Side-chain edits in a minibinder designed against an MmcQ/YjbR family protein

The target is an MmcQ/YjbR family DNA-binding protein.

Target sequence: MAVIEDVRALGTQLERSYPVYVHGRLKFRVGQIVYVAFSLDESVMGFAFPKEERAALVGGDPRKFQMPSATDLRFNWVHADLASLEPAEARELVVDAWRMVVPQKLARAYDLAHPDGPG

Starting binder sequence: QKLSKDEQYEKIMRKLAKKYHEVLYVAPPDSPESKKFRKEYRRKMRKLYRKQGLEIPEEELEEDYIVNAVAQLIPEDYDEEDYEDFDDDE

Backbone model:
């Protein structure tokens, strides 16, 4: 059962990543690009995810993953219920989202430094 | 001669991505370049919506919405080594 504290540190630790609050919601950015965002009550994590694979992810576990709002359907974006995730699973999703928004060189450097993943 | 709404949207988005992709990665959100990007996006999208008799939803004018909409079109294989010789003054 994951909570926001299981992933908060990654928003600072991942290269070029920083946390920011926008209208009371925590978000992780690379440059100006948001790759993770939390709901106001911190129960839902939105994260970058390929929209071509999104239906399969949600269909495979609809209690865990949900489609984004109508206005976000055009984005590479999906939602997860944090309480339905294991902490290690939540951290892997954050790192995967970060890989989508950084150059391959940075993603590869991270993988070399973390052969067992984010933990 | 009119492109569909989706074709006009895509054309605008591709031009903005080409022009501003480096800004989205390296410039602070409060920089002049970032403000210029968002201003141009809002102007073009308001114009697009109004030509179709619509008002653009307020949430589509939000900073993070604008950035993420354009960022999806940034080339995934952008390699810093390829542009060492592109030393341009803007």

Every structure and binding outcome here is a computer prediction, not a measurement.

The first trial edits the binder with p.Glu60Thr/p.Tyr65Asn/p.Ala71Glu, and predicted binding is greatly reduced. No reliable complex emerges. In the starting design, Tyr65 in helix 3 hydrogen-bonds to target Arg74 and the Thr71 backbone and rests against Phe75. Binder Ala71 lies against target Ile33, while loop residue Glu60 grazes target Arg74. Losing the aromatic ring or placing a charge beside isoleucine could each be costly. The starting design stays.

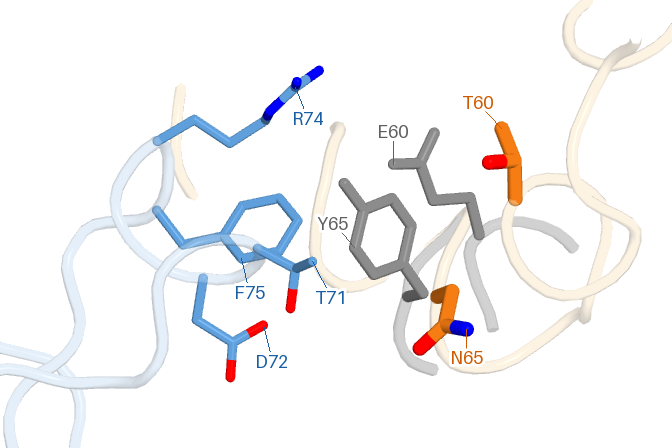
The edits p.Tyr65Asn/p.Glu60Thr near target Thr71, Asp72, Arg74 and Phe75, with old side chains gray, new ones orange and target residues blue. Throughout, dashed lines are the polar contacts of just the one model drawn; some don't hold up in repeat predictions, and the text doesn't count them.

With p.Val26Phe, the binder is predicted to bind much more tightly. Val26 in helix 1 has no lasting contact with the target, whereas phenylalanine just reaches target Arg16. Aromatic rings can stack favorably against arginine, although so light a touch does not fully explain the gain. This becomes the best design so far.

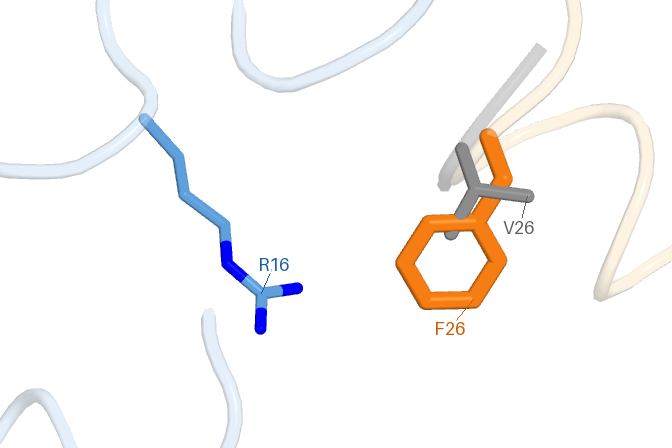
The edit p.Val26Phe with target Arg16.

The combination p.Asp64Gln/p.Tyr65Lys/p.Asn68Gln ranks better. In helix 3, position 64 trades salt bridges with target Lys27 and Arg29 for a hydrogen bond to the target's Gln32 backbone. Lys65 gives up tyrosine's contacts with target Thr71 but pairs with Asp72 and still lies against Phe75. Gln68 keeps the hydrogen bond to the target's Val34 backbone and also reaches Phe75. Binder Phe26 now settles against target Arg16. Long side chains with polar tips may suit this mixed surface, though no edit can be credited alone. All three are carried forward.

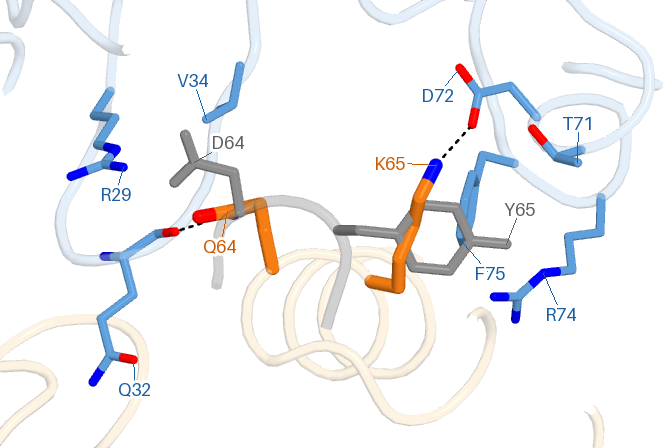
The edits p.Asp64Gln/p.Tyr65Lys with target Arg29, Gln32, Val34, Asp72 and Phe75.

Predicted binding is reduced by p.Phe26Asn/p.Lys65Tyr. Asn26 hydrogen-bonds to target Arg16 in place of the ring's packing. Tyr65 bonds to target Arg74 and remains against Phe75, but the salt bridge with Asp72 disappears. The new hydrogen bonds apparently do not repay what is lost, and neither edit is kept.

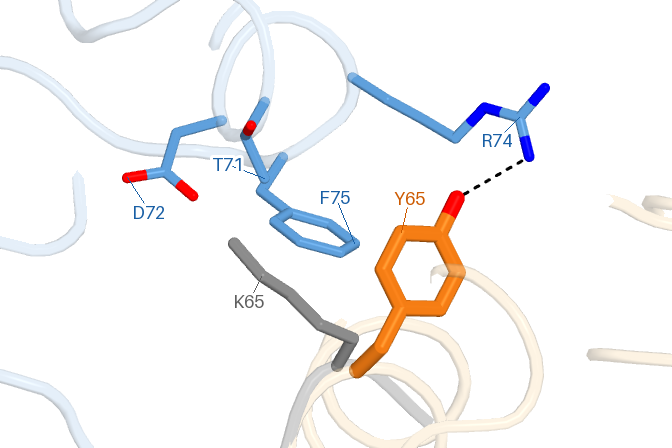
The edit p.Lys65Tyr with target Thr71, Asp72, Arg74 and Phe75.

The pair p.Phe26Val/p.Tyr41Pro ranks far worse and is dropped. The model cannot place this binder convincingly. Valine removes the ring that meets target Arg16. Binder Tyr41 has no persistent target contact, but it lies in helix 2, which proline could disrupt because it lacks a backbone amide hydrogen.

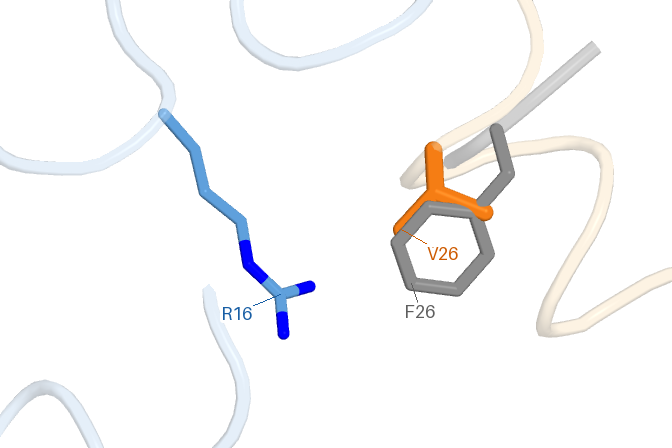
The edit p.Phe26Val with target Arg16.

On its own, p.Ala71Val is predicted to be severely damaging. Ala71 in helix 3 sits against target Ile33, and with valine no dependable binding arrangement is found. The site probably has room for little more than a methyl group, which would also fit the earlier result with glutamate. Alanine stays.

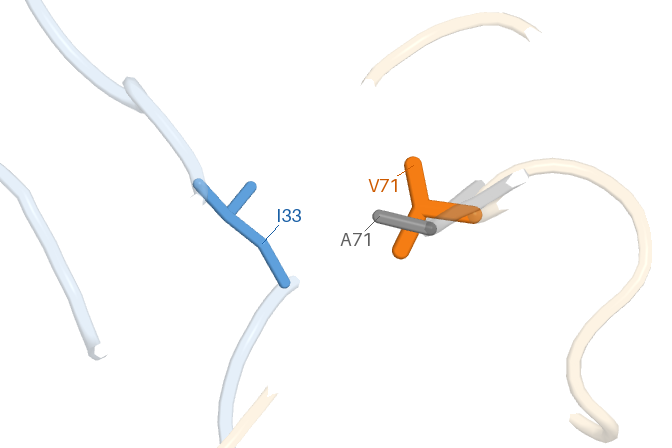
The edit p.Ala71Val with target Ile33.

A binder carrying p.Glu60Leu/p.Gln68Tyr/p.Ala71Leu is predicted to bind far more weakly. Its placement is uncertain, so only the old contacts offer clues. Glu60 lies along target Arg74, Gln68 bonds to the target's Val34 backbone, and Ala71 meets target Ile33. Crowding by leucine at 71 could be enough, though the other edits may contribute. None is retained.

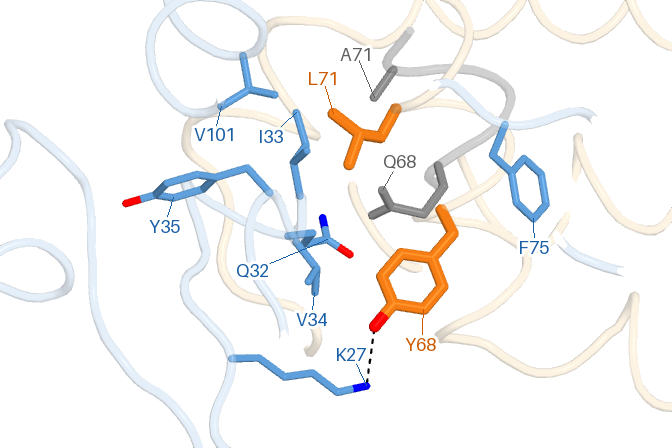
The edits p.Gln68Tyr/p.Ala71Leu with target Ile33, Val34 and Phe75.

The trial of p.Phe26Tyr/p.Ala69Tyr ranks much worse. Tyr26 keeps the packing against target Arg16 and adds a hydrogen bond. Tyr69 in helix 3 presses on target Arg74 and Phe75, which alanine only brushes. However, binder Tyr25 loses its contact with target Val30 and its bond to the Val101 backbone. The added bulk may shift the binder, so that local gains cost contacts elsewhere. Both edits are discarded.

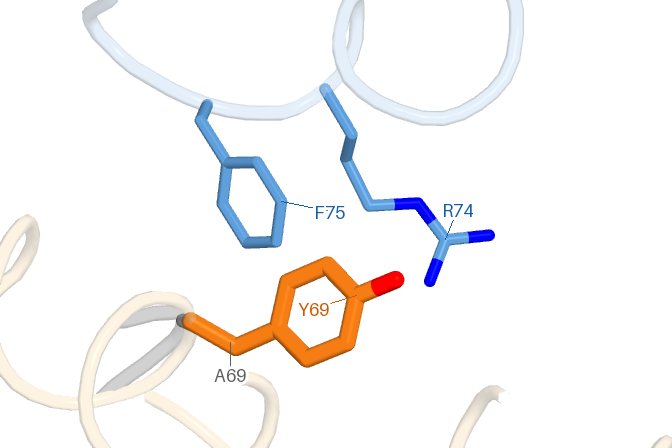
The edit p.Ala69Tyr with target Arg74 and Phe75.

With p.Ala69Gly/p.Glu76Lys, predicted binding is improved. Gly69 only skims target Phe75. In the loop after helix 3, Glu76 has faint contact with target Pro103 and Gln104, whereas Lys76 makes a backbone-to-backbone hydrogen bond with Gln104. That bond does not use the lysine side chain, so any benefit may come through loop positioning. The two effects cannot be separated, and both edits join the best design so far.

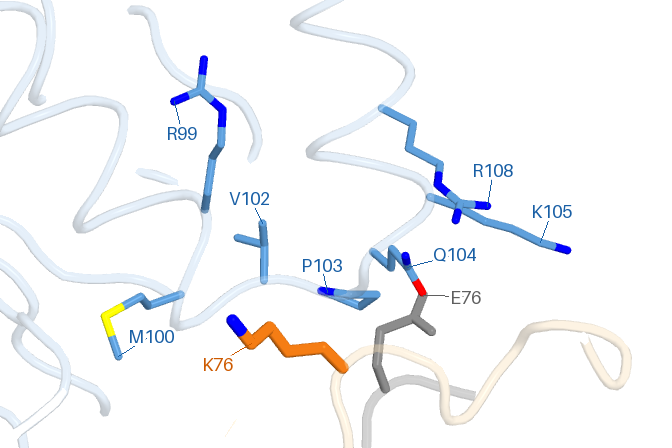
The edit p.Glu76Lys with target Met100, Pro103 and Gln104.

Predicted binding falls sharply with p.Ser34Gln/p.Tyr41Arg, and no credible complex is obtained. Both positions lie in helix 2, where Ser34 hydrogen-bonds to target Gln32 and Tyr41 now grazes target Arg74. Glutamine may be too long to reproduce serine's bond, and arginine would bring like charges together. The pair is set aside.

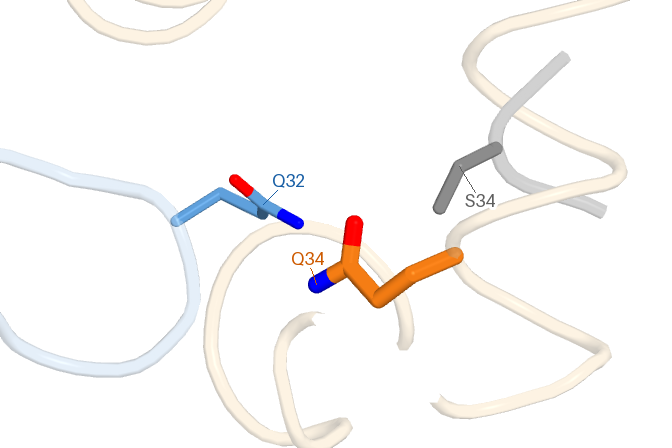
The edit p.Ser34Gln with target Gln32.

The edits p.Ser34Ala/p.Glu40Lys are predicted to be highly damaging and are not kept. Ala34 touches target Gln32 but cannot hydrogen-bond through its side chain, and binder Ala27 also loses its backbone bond to that residue. Binder Tyr25 rearranges its contacts. Position 40 in helix 2 stays clear of the target throughout, which suggests, without proving, that the serine hydroxyl matters.

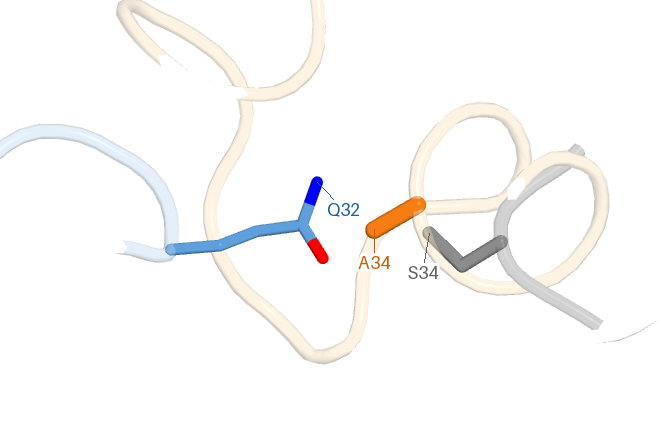
The edit p.Ser34Ala with target Gln32.

The variant p.Glu60Thr/p.Gln64Asn/p.Glu80Ser ranks worse. Thr60 still lies against target Arg74, and loop position 80 has no stable contact before or after. Asn64, one methylene shorter than glutamine, no longer reaches target Gln32 or Val34. Nearby, binder Val67 lets go of target Ile33, and binder Gln68 of target Val34. Reach at position 64 seems to support this stretch of helix 3. The best design so far stands.

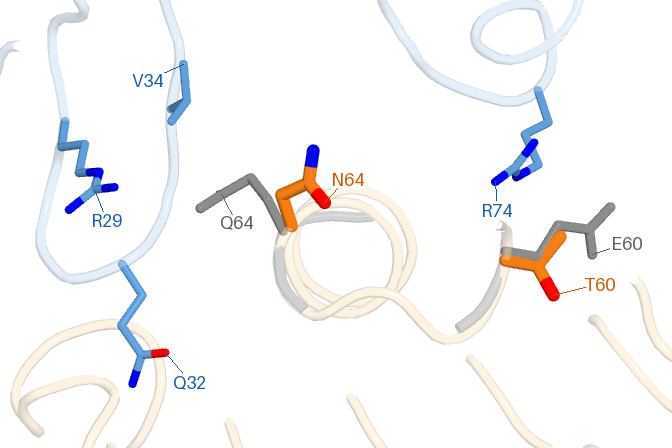
The edits p.Gln64Asn/p.Glu60Thr with target Arg29, Gln32, Val34 and Arg74.

Predicted binding is much reduced by the loop edits p.Glu60Ile/p.Asp77Ser, which are dropped. Ile60 makes only glancing contact with target Arg74, position 77 stays at the fringe of target Gln104, and binder Gln68 loses its packing against target Val34. Removing negative charges near a basic surface may hurt, but these small contact changes hardly account for the size of the loss.

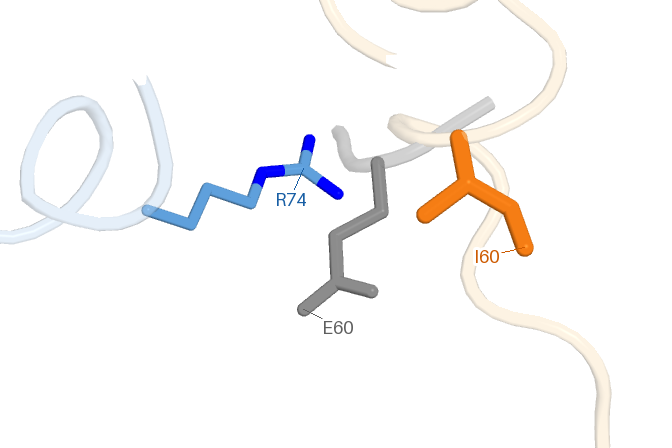
The edit p.Glu60Ile with target Arg74.

The single edit p.Leu24Tyr ranks far worse. This helix 1 position keeps its backbone bond with target Gln32 and gains packing against Ile33, while binder Glu60 gains a salt bridge with target Arg74. Binder Lys76, however, loses its bond with target Gln104. The ring may nudge the binder out of place, though the contacts give no clear explanation. Leucine stays.

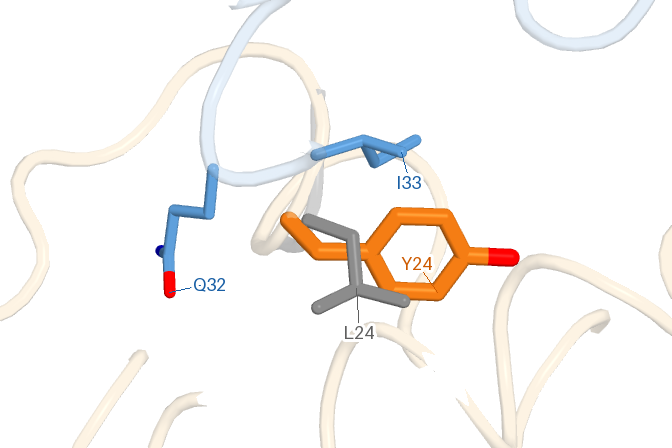
The edit p.Leu24Tyr with target Gln32 and Ile33.

The edit p.Tyr83Phe is predicted to be tolerated, leaving the ranking essentially unchanged. Neither residue at this loop position engages the target consistently, so the hydroxyl probably contributes little. The edit is not carried forward.

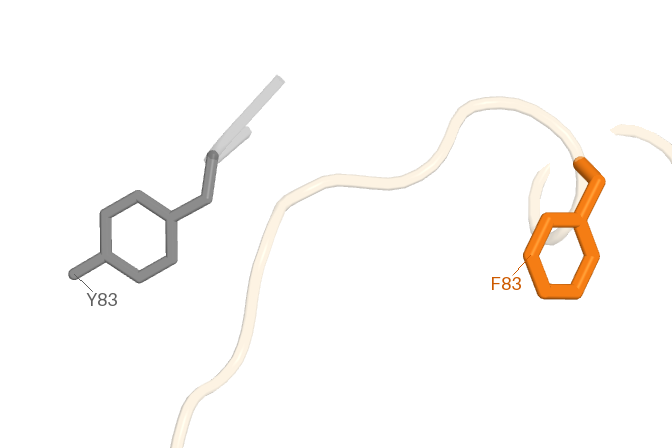
The edit p.Tyr83Phe, with the old binder laid onto the new pose and no target residue close enough to draw.

With p.Phe26Gln/p.Gln68Tyr/p.Asp79Glu, the binder is predicted to bind much more weakly, and no trustworthy complex results. The edits remove the ring beside target Arg16 and the amide that bonds to the target's Val34 backbone. These are likelier causes than the conservative change at loop position 79, where aspartate has no regular target contact. None is kept.

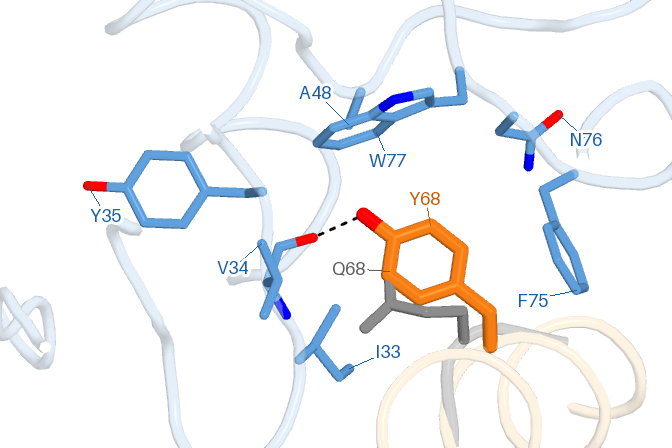
The edit p.Gln68Tyr with target Ile33, Val34 and Phe75.

The best design overall carries p.Val26Phe/p.Asp64Gln/p.Tyr65Lys/p.Asn68Gln/p.Ala69Gly/p.Glu76Lys. It ranks far better than the start, and its interface is predicted with confidence.

Final binder sequence: QKLSKDEQYEKIMRKLAKKYHEVLYFAPPDSPESKKFRKEYRRKMRKLYRKQGLEIPEEELEEQKIVQGVAQLIPKDYDEEDYEDFDDDE

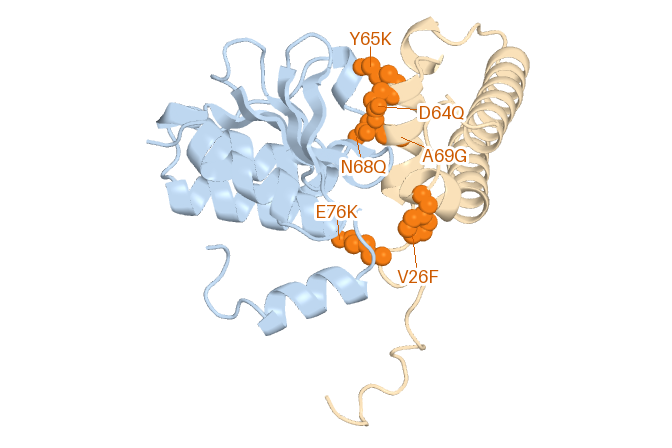
The whole final complex, with the target pale blue, the binder pale orange and side chains that differ from the start as orange spheres.

The predictions favor a binder that surrounds target Gln32 with hydrogen bonds, from its own backbone at positions 23, 24 and 27 and from Ser34 and Gln64. Beside target Ile33, they favor Tyr25, Val67, a small alanine at 71, and leucine over tyrosine at 24. Phenylalanine at binder position 26, facing target Arg16, is the clearest single gain.

Along helix 3, the favored side chains are long with polar tips. Binder Gln64 and Gln68 lie against target Val34, Lys65 pairs with target Asp72, and Lys65, Gln68 and Gln72 gather around target Phe75. The favored design also has glycine at 69, Glu60 beside target Arg74, and the backbone of Lys76 bonded to target Gln104, although none of these is tested alone.

The predictions argue most directly against enlarging binder positions 24 and 71. With less certainty, because the edits come in groups, they disfavor tyrosine at 68 or 69, a shorter amide at 64, and replacing Phe26, Ser34 or Glu60. An added contact appears worthwhile only when the rest of the interface stays seated.